# Nanobody variants against a Legionella busanensis antibiotic biosynthesis monooxygenase

Target, antibiotic biosynthesis monooxygenase (possibly one domain): MTLLHISLRDRRQSLILLTLSLTRGKRVNYPRLIFNESVREGNFMSKPYTVIVILEAKLGKESELESALKAVVEPSRLEKTCLEYRLHKSIENPAQFILFENWESREKHQEHFEKSYIIELGRKLESLLNKPYQAIFASELP

Starting nanobody binder, numbered sequentially like the target: QVQLQESGGGLVQAGGSLRLSCAASGNTYDIEQMGWYRQAPGKEREFVAAIQPPVFRFYADSVKGRFTISRDNAKNTVYLQMNSLKPEDTAVYYCASQFDTYWGQGTQVTVSS

Modelled complex:
Amino acid sequence: MTLLHISLRDRRQSLILLTLSLTRGKRVNYPRLIFNESVREGNFMSKPYTVIVILEAKLGKESELESALKAVVEPSRLEKTCLEYRLHKSIENPAQFILFENWESREKHQEHFEKSYIIELGRKLESLLNKPYQAIFASELP
Amino acid sequence: QVQLQESGGGLVQAGGSLRLSCAASGNTYDIEQMGWYRQAPGKEREFVAAIQPPVFRFYADSVKGRFTISRDNAKNTVYLQMNSLKPEDTAVYYCASQFDTYWGQGTQVTVSS
């Protein structure tokens, strides 16, 4: 039971928390300054909105899950508001996959869920996942 | 702080239906993912159903086709419609949010033969 549930609160052993150190070098938007009309919209630097997704395949569905996840990587990277989108396979658990994502904002990440290829992925995940995927949301620290 | 309050449990005959509710309060991040778990006497807590953004709904194999999870975002309330209930469904049902981070107090569901 416990091996299928990676709880960030209850399990410290083998807990893998991917830090924001892997997101360096990406351009980010900052909030618009109240009094600075010379600062163009979208030229603001803001902290990226980080999403770490942990997915676990059903027994025998590992390759299918990998293929389904790979199929959304490049389309996600092409979204203007996606700063980073990287797929990983766990070294210690061949059924576990990890997405590391950076977005311009939480709202822009929510718009990603409206894309047809993400909706299609969601339908596939119902039959491929051993349990609901986990998501960790974070802000980059300076 | 997240607070989760379950309701709707009770006694029902086999083949019957119940609808569980879980009212949630807390920051949006902590209550975006919500789900149901259950624990029968002498058994480990087990996953029942979850609802996650954008439209992902997940069910344990033992309840698929009989149970339906849904959400009213305006009320921050998640529902578990349980149809075709069996004695094996007898358990304390727990609402959880942020996967298994926050828990309600549980509501007893008893299915008699």
């Amino acid at each position: 039971m416990t091996l299928l549930h990676i709880s960030l609160r209850d399990r410290r052993q083998s807990l893998i928390l991917l830090t924001l150190s892997l997101t360096r070098g990406k351009r980010v938007n900052y909030p618009r300054l109240i009094f600075n009309e010379s600062v163009r919209e979208g030229n603001f630097m803001s902290k990226p909105y980080t999403v770490i997704v942990i997915l676990e395949a059903k027994l025998g569905k590992e390759s299918e899950l990998e293929s389904a996840l790979k199929a959304v990587v490049e389309p996600s990277r092409l979204e203007k508001t996606c700063l980073e989108y990287r797929l990983h396979k766990s070294i210690e658990n061949p059924a576990q996959f990890i997405l590391f994502e950076n977005w311009e904002s939480r709202e822009k990440h929510q718009e990603h869920f409206e894309k047809s290829y993400i909706i299609e992925l969601g339908r596939k995940l119902e039959s491929l996942l051993n349990k609901p995927y986990q998501a960790i949301f974070a802000s980059e620290l300076p | 702080q997240v607070q989760l309050q379950e309701s709707g449990g009770g006694l029902v005959q086999a083949g019957g239906s119940l609808r569980l509710s879980c009212a949630a309060s807390g920051n949006t991040y902590d209550i975006e993912q919500m789900g149901w778990y259950r624990q029968a006497p002498g058994k480990e807590r087990e996953f029942v159903a979850a609802i996650q953004p954008p439209v992902f709904r997940f069910y344990a194999d033992s309840v698929k086709g009989r149970f339906t999870i849904s959400r009213d975002n305006a009320k921050n309330t998640v529902y578990l419609q349980m149809n075709s209930l069996k004695p094996e469904d007898t358990a304390v049902y727990y609402c959880a949010s942020q996967f298994d981070t926050y828990w309600g107090q549980g509501t007893q569901v008893t299915v008699s033969s």

All structures and outcomes reflect a computational model's assessment of the interface rather than laboratory measurement.

## Gln52Asp + Phe56Ile

The Gln52Asp + Phe56Ile variant was predicted to bind more weakly than the starting design, which remained the running best. Both changes lay in the binder's CDR2 loop. Neither design could be docked reliably, so contacts offered no explanation.

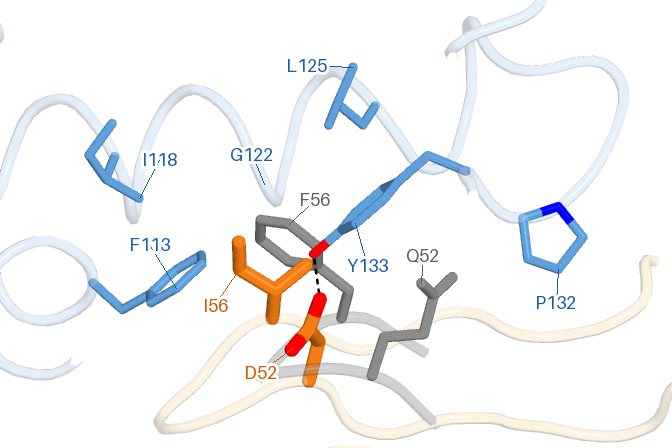
Gln52Asp + Phe56Ile near target Phe113, Leu125 and Tyr133, with old side chains gray, new ones orange and target residues blue. Dashes in these pictures mark polar contacts in a single prediction; the text counts only contacts that most of the models share.

## Pro54Ile + Tyr59Asn

With Pro54Ile + Tyr59Asn, modelled binding rose, and both CDR2 changes were carried forward. A defined binding mode emerged, with Ile54 against target Phe113 and Asn59 grazing target Glu126. Replacing proline may have freed the loop to meet a hydrophobic helix face, but neither change was tested alone.

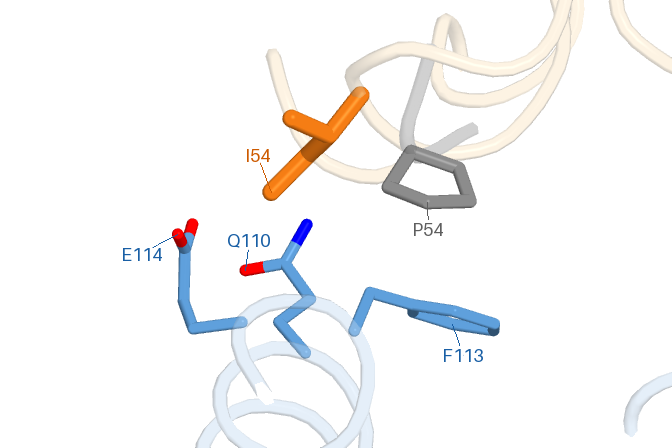
Pro54Ile near target Gln110, Phe113 and Glu114.

## Phe56Leu

Phe56Leu was probably indistinguishable from the running best in predicted binding and was not kept. The CDR2 phenylalanine had rested against target Gly122, Leu125 and Tyr133, whereas leucine made no persistent contact. The lack of a penalty suggested that this ring contributed little at that stage.

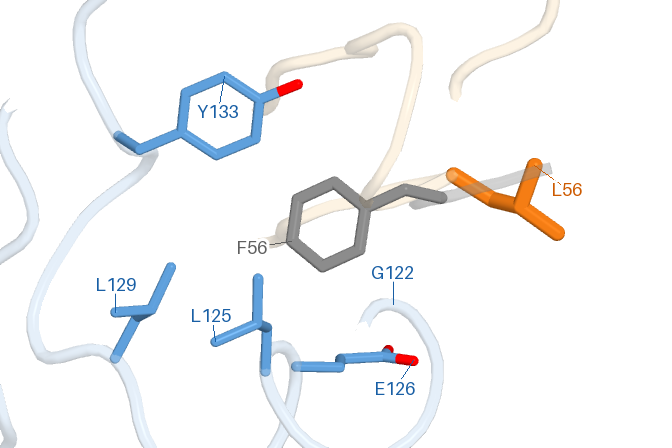
Phe56Leu near target Gly122, Leu125 and Tyr133.

## Gln33Tyr + Phe58Ser

Against the target, Gln33Tyr + Phe58Ser performed worse in the model than the running best. In CDR1, Gln33 had only brushed target Tyr133, Ala135 and Phe137, while Phe58 in CDR2 had covered target Leu129, Lys131 and Pro132. The variant could not be placed reliably. Crowding by tyrosine or lost hydrophobic cover with serine could have been responsible.

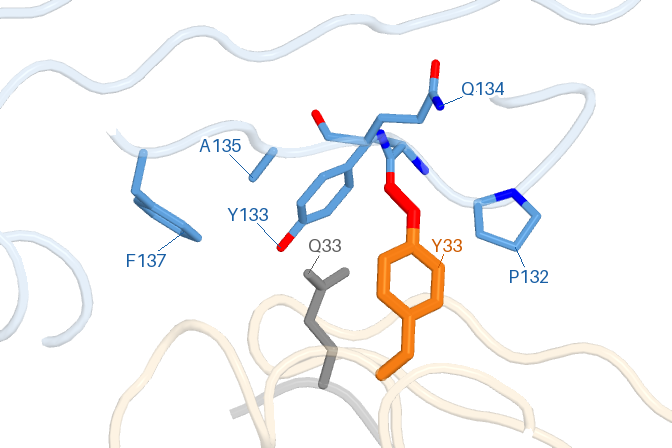
Gln33Tyr near target Tyr133, Ala135 and Phe137.

## Tyr29Trp + Asn59Ser

Predicted binding after Tyr29Trp + Asn59Ser remained comparable, and the running best stood. In CDR1, the larger tryptophan kept tyrosine's contact with target Arg106 and also reached target Tyr49. Ser59, like asparagine, only skimmed target Glu126. The extra aromatic contact brought no net benefit in this pairing.

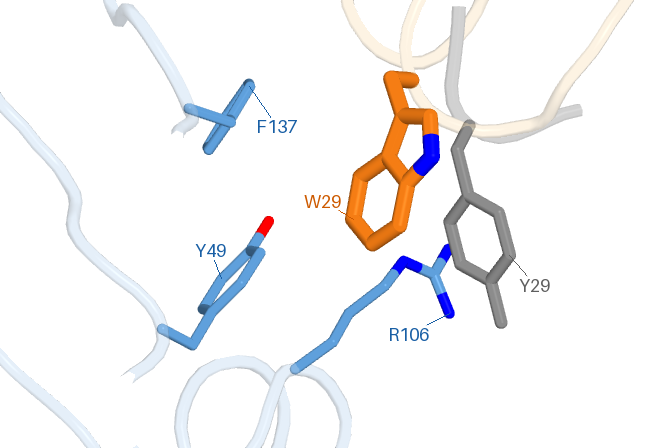
Tyr29Trp near target Tyr49, Arg106 and Phe137, with the old binder superimposed on the new pose.

## Phe99Thr

The Phe99Thr variant and the running best were predicted to bind about equally, so phenylalanine stayed. This CDR3 residue had lain against target Gln134, whereas threonine made only glancing contact with target Ala135. The ring's limited contact with this strand apparently mattered little at that point.

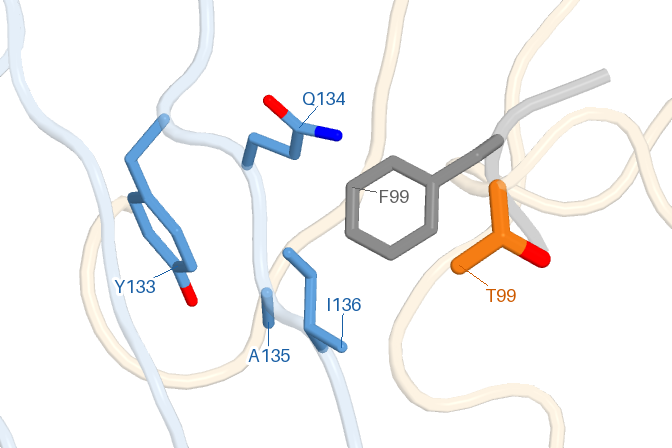
Phe99Thr near target Gln134 and Ala135.

## Pro53His

With Pro53His, computed binding rose, giving a new running best. Histidine retained proline's contact with target Phe113. Elsewhere in CDR2, Phe56 also reached that residue, and Asn59 gained a backbone hydrogen bond to target Glu126. These gains suggested that exchanging a rigid proline for an aromatic residue let the whole loop settle more closely.

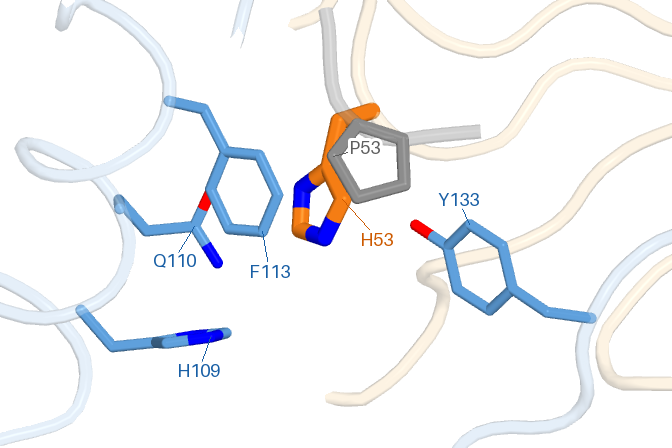
Pro53His near target His109, Gln110, Phe113 and Tyr133.

## Phe56Tyr + Phe99Glu

Phe56Tyr + Phe99Glu was probably looser than the running best, by prediction, and was set aside. Tyr56 kept contact with target Phe113, Gly122 and Tyr133 and hydrogen-bonded to the target Ile118 backbone, but lost target Leu121 and Leu125. Glu99 added a hydrogen bond to target Gln134 while losing target Ala135. The new bonds may not have offset the lost nonpolar contact or the cost of shielding a charge from water.

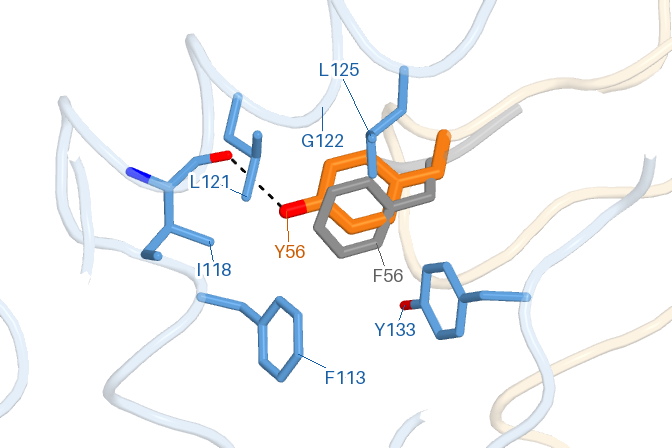
Phe56Tyr near target Phe113, Ile118, Gly122 and Tyr133.

## Tyr29Phe + Phe58Glu

The Tyr29Phe + Phe58Glu variant performed worse than the running best in predicted binding. Phe29 added target Tyr49 and Phe137 to its contact with target Arg106, and binder Phe99 reached target Tyr133. However, Phe58 had spanned target Glu126, Leu129, Lys131 and Pro132, of which glutamate kept only Pro132. Binder Asn59 also lost its backbone hydrogen bond. An acid plausibly suited this partly hydrophobic patch beside a target glutamate poorly, though its effect was not isolated.

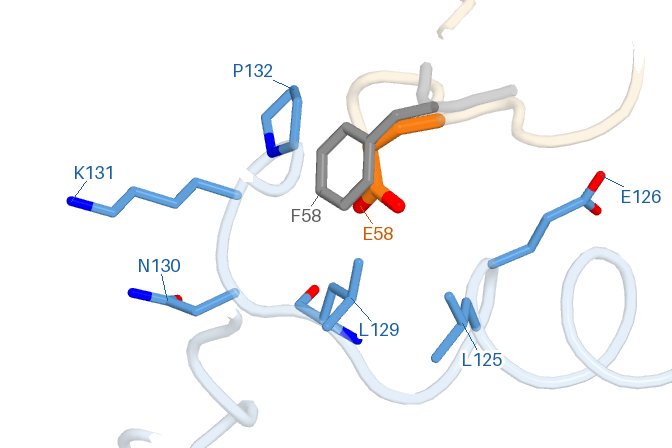
Phe58Glu near target Glu126, Leu129, Lys131 and Pro132.

## Ala50Trp + Phe58Asp

Modelled binding after Ala50Trp + Phe58Asp deteriorated sharply, and neither change was kept. Both CDR2 residues had touched target Pro132, and the variant had no dependable binding mode. Tryptophan may have been too bulky for alanine's space, while aspartate removed the ring whose replacement had accompanied earlier declines.

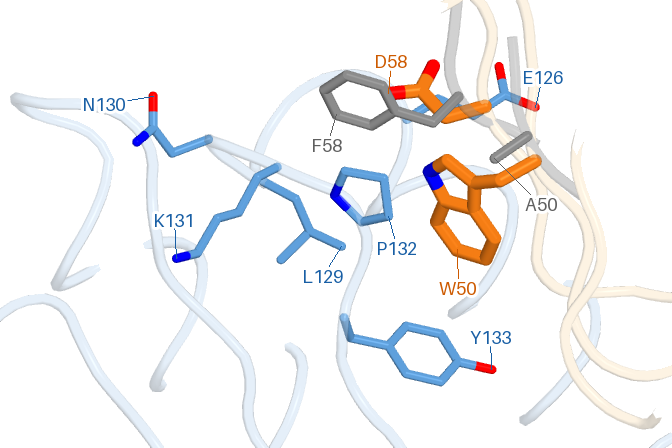
Ala50Trp + Phe58Asp near target Glu126, Leu129 and Pro132.

## Phe56His

The Phe56His variant was predicted to bind far more tightly and became the running best. Histidine kept contact with target Phe113, Gly122 and Tyr133, gave up target Leu121 and Leu125, and hydrogen-bonded to both the target Ile118 backbone and target Tyr133. Binder His53 gained target Tyr133 and Phe137, and binder Val55 reached target Ile119, although binder Ala50 lost target Pro132. The site appeared to favor a compact ring with two polar nitrogens, since tyrosine had made only one of these bonds and phenylalanine and leucine neither.

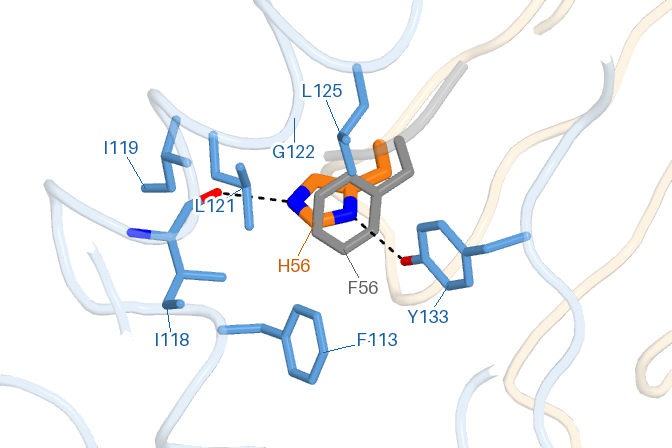
Phe56His near target Phe113, Ile118, Gly122 and Tyr133.

## Thr28Gln + Phe99Trp

With Thr28Gln + Phe99Trp, predicted binding dropped steeply, leaving the running best unchanged. In CDR1, Thr28 had made no lasting contact, whereas glutamine touched and hydrogen-bonded to target Arg106. Phe99 had spanned target Tyr133 through Ala135, plus Phe137; tryptophan shifted toward target Pro132, losing Ala135 and Phe137. Binder Tyr29 lost its backbone hydrogen bond to target Arg106, and binder Val55 lost target Ile119. Either change could have unsettled the fit.

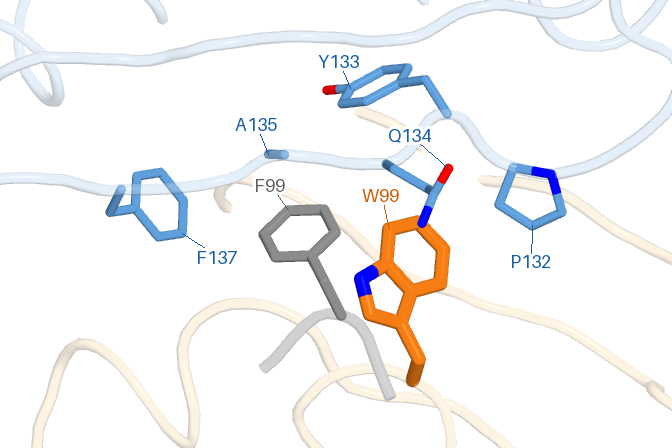
Phe99Trp near target Pro132, Tyr133, Gln134 and Phe137.

## Thr28Gln

Thr28Gln alone was probably much looser than the running best, according to the model, and was discarded. Glutamine again reached target Arg106, but that arginine lost its backbone hydrogen bond with binder Tyr29 and its salt bridge with binder Asp30. Binder Phe99 also left target Tyr133. New contacts, from binder Tyr29 to target Tyr49 and binder Gln33 to target Ala135, did not compensate. The longer side chain seemed to disrupt the arginine's existing partnerships, so the preceding decline need not have come from tryptophan.

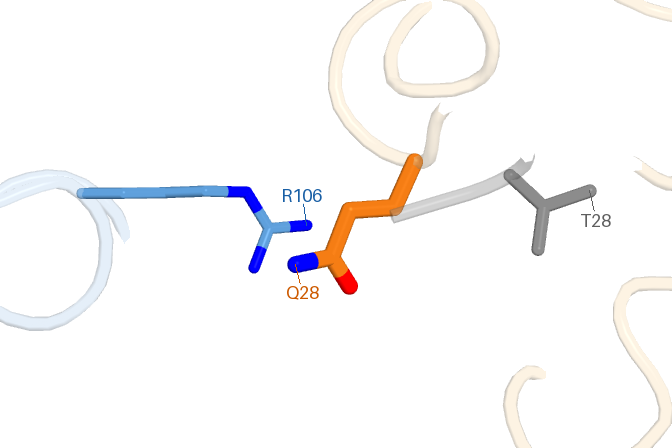
Thr28Gln near target Arg106, with the old binder superimposed on the new pose.

## Ile31Pro + Val55Thr

Against the target, Ile31Pro + Val55Thr performed far worse than the running best in the prediction. Proline in CDR1 lost isoleucine's faint contact with target Arg106. In CDR2, threonine still touched target Ile119 but traded valine's packing against target Phe113 for a hydrogen bond to its backbone. Three further links disappeared: binder Tyr29's backbone hydrogen bond to target Arg106, binder Asp61's salt bridge with target Lys58, and binder Phe99's contact with target Phe137. Proline may have distorted CDR1, or threonine may have been too polar.

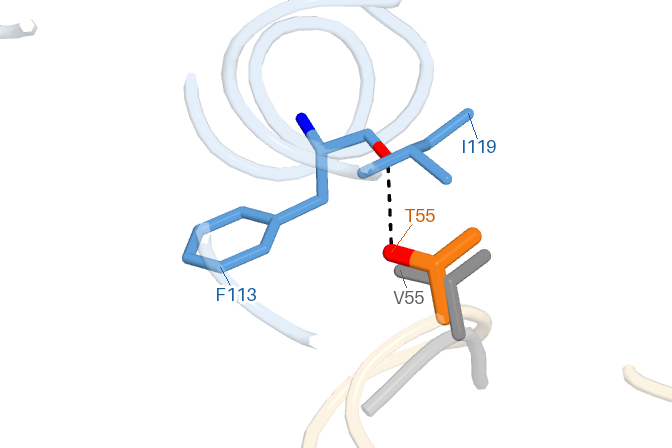
Val55Thr near target Phe113 and Ile119.

## Glu32Leu

Computed binding after Glu32Leu deteriorated greatly, so glutamate was retained. This CDR1 residue had formed a salt bridge with target Arg106 and a hydrogen bond to target Gln110 while touching target Phe137. Leucine preserved only the last contact, and binder Phe99 lost its own contact with that ring. The position evidently depended on a carboxylate that could engage both polar partners.

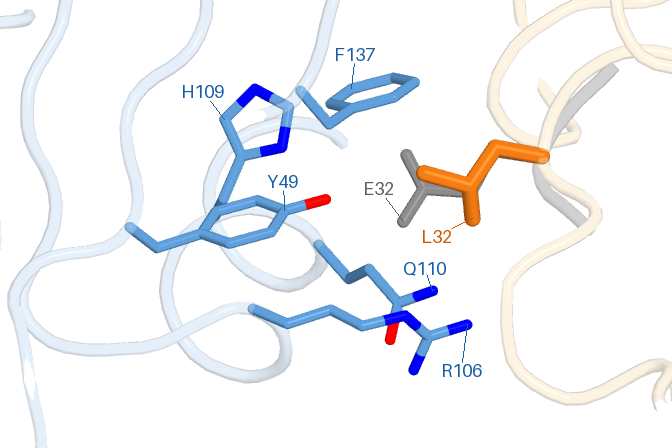
Glu32Leu near target Arg106, Gln110 and Phe137.

## Pro53His + Pro54Ile + Phe56His + Tyr59Asn

The overall best design carried these four CDR2 changes, had a confidently modelled interface, and was predicted to bind far better than the start.

Final sequence: QVQLQESGGGLVQAGGSLRLSCAASGNTYDIEQMGWYRQAPGKEREFVAAIQHIVHRFNADSVKGRFTISRDNAKNTVYLQMNSLKPEDTAVYYCASQFDTYWGQGTQVTVSS

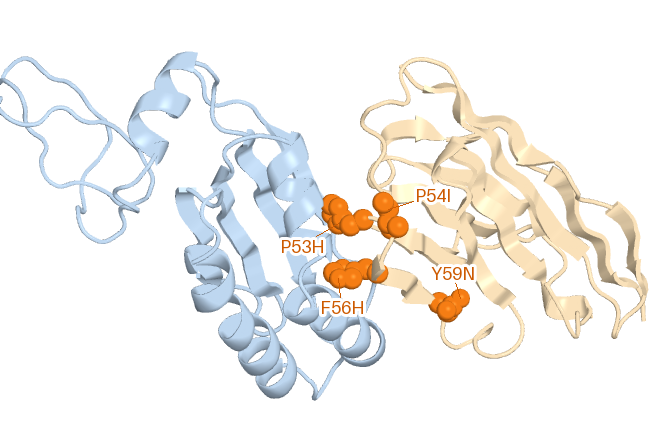
The final complex, with the target pale blue, the binder pale orange and the changed side chains as orange spheres.

The predictions favored a CDR2 that covered target Phe113, Ile119 and Tyr133, with histidine at binder position 53, nonpolar valine at 55 and, above all, a compact, doubly hydrogen-bonding histidine at 56. Binder Gln52 and Asn59 added hydrogen bonds to target Tyr133 and Glu126, respectively. Aromatic rings suited binder position 58, over target Leu125, Leu129 and Pro132, and position 99, along the target strand bearing Phe137, although threonine had been tolerated at 99 earlier.

Around target Arg106, the model favored acids at binder positions 30 and 32 and an intact Tyr29 backbone hydrogen bond. Framework Asp61 supplied a further acid for target Lys58.

The clearest changes to avoid were glutamine at binder position 28 and leucine at 32. Evidence against polar or acidic residues at 58, bulk at 50, proline at 31 and threonine at 55 came only from paired changes and was less certain.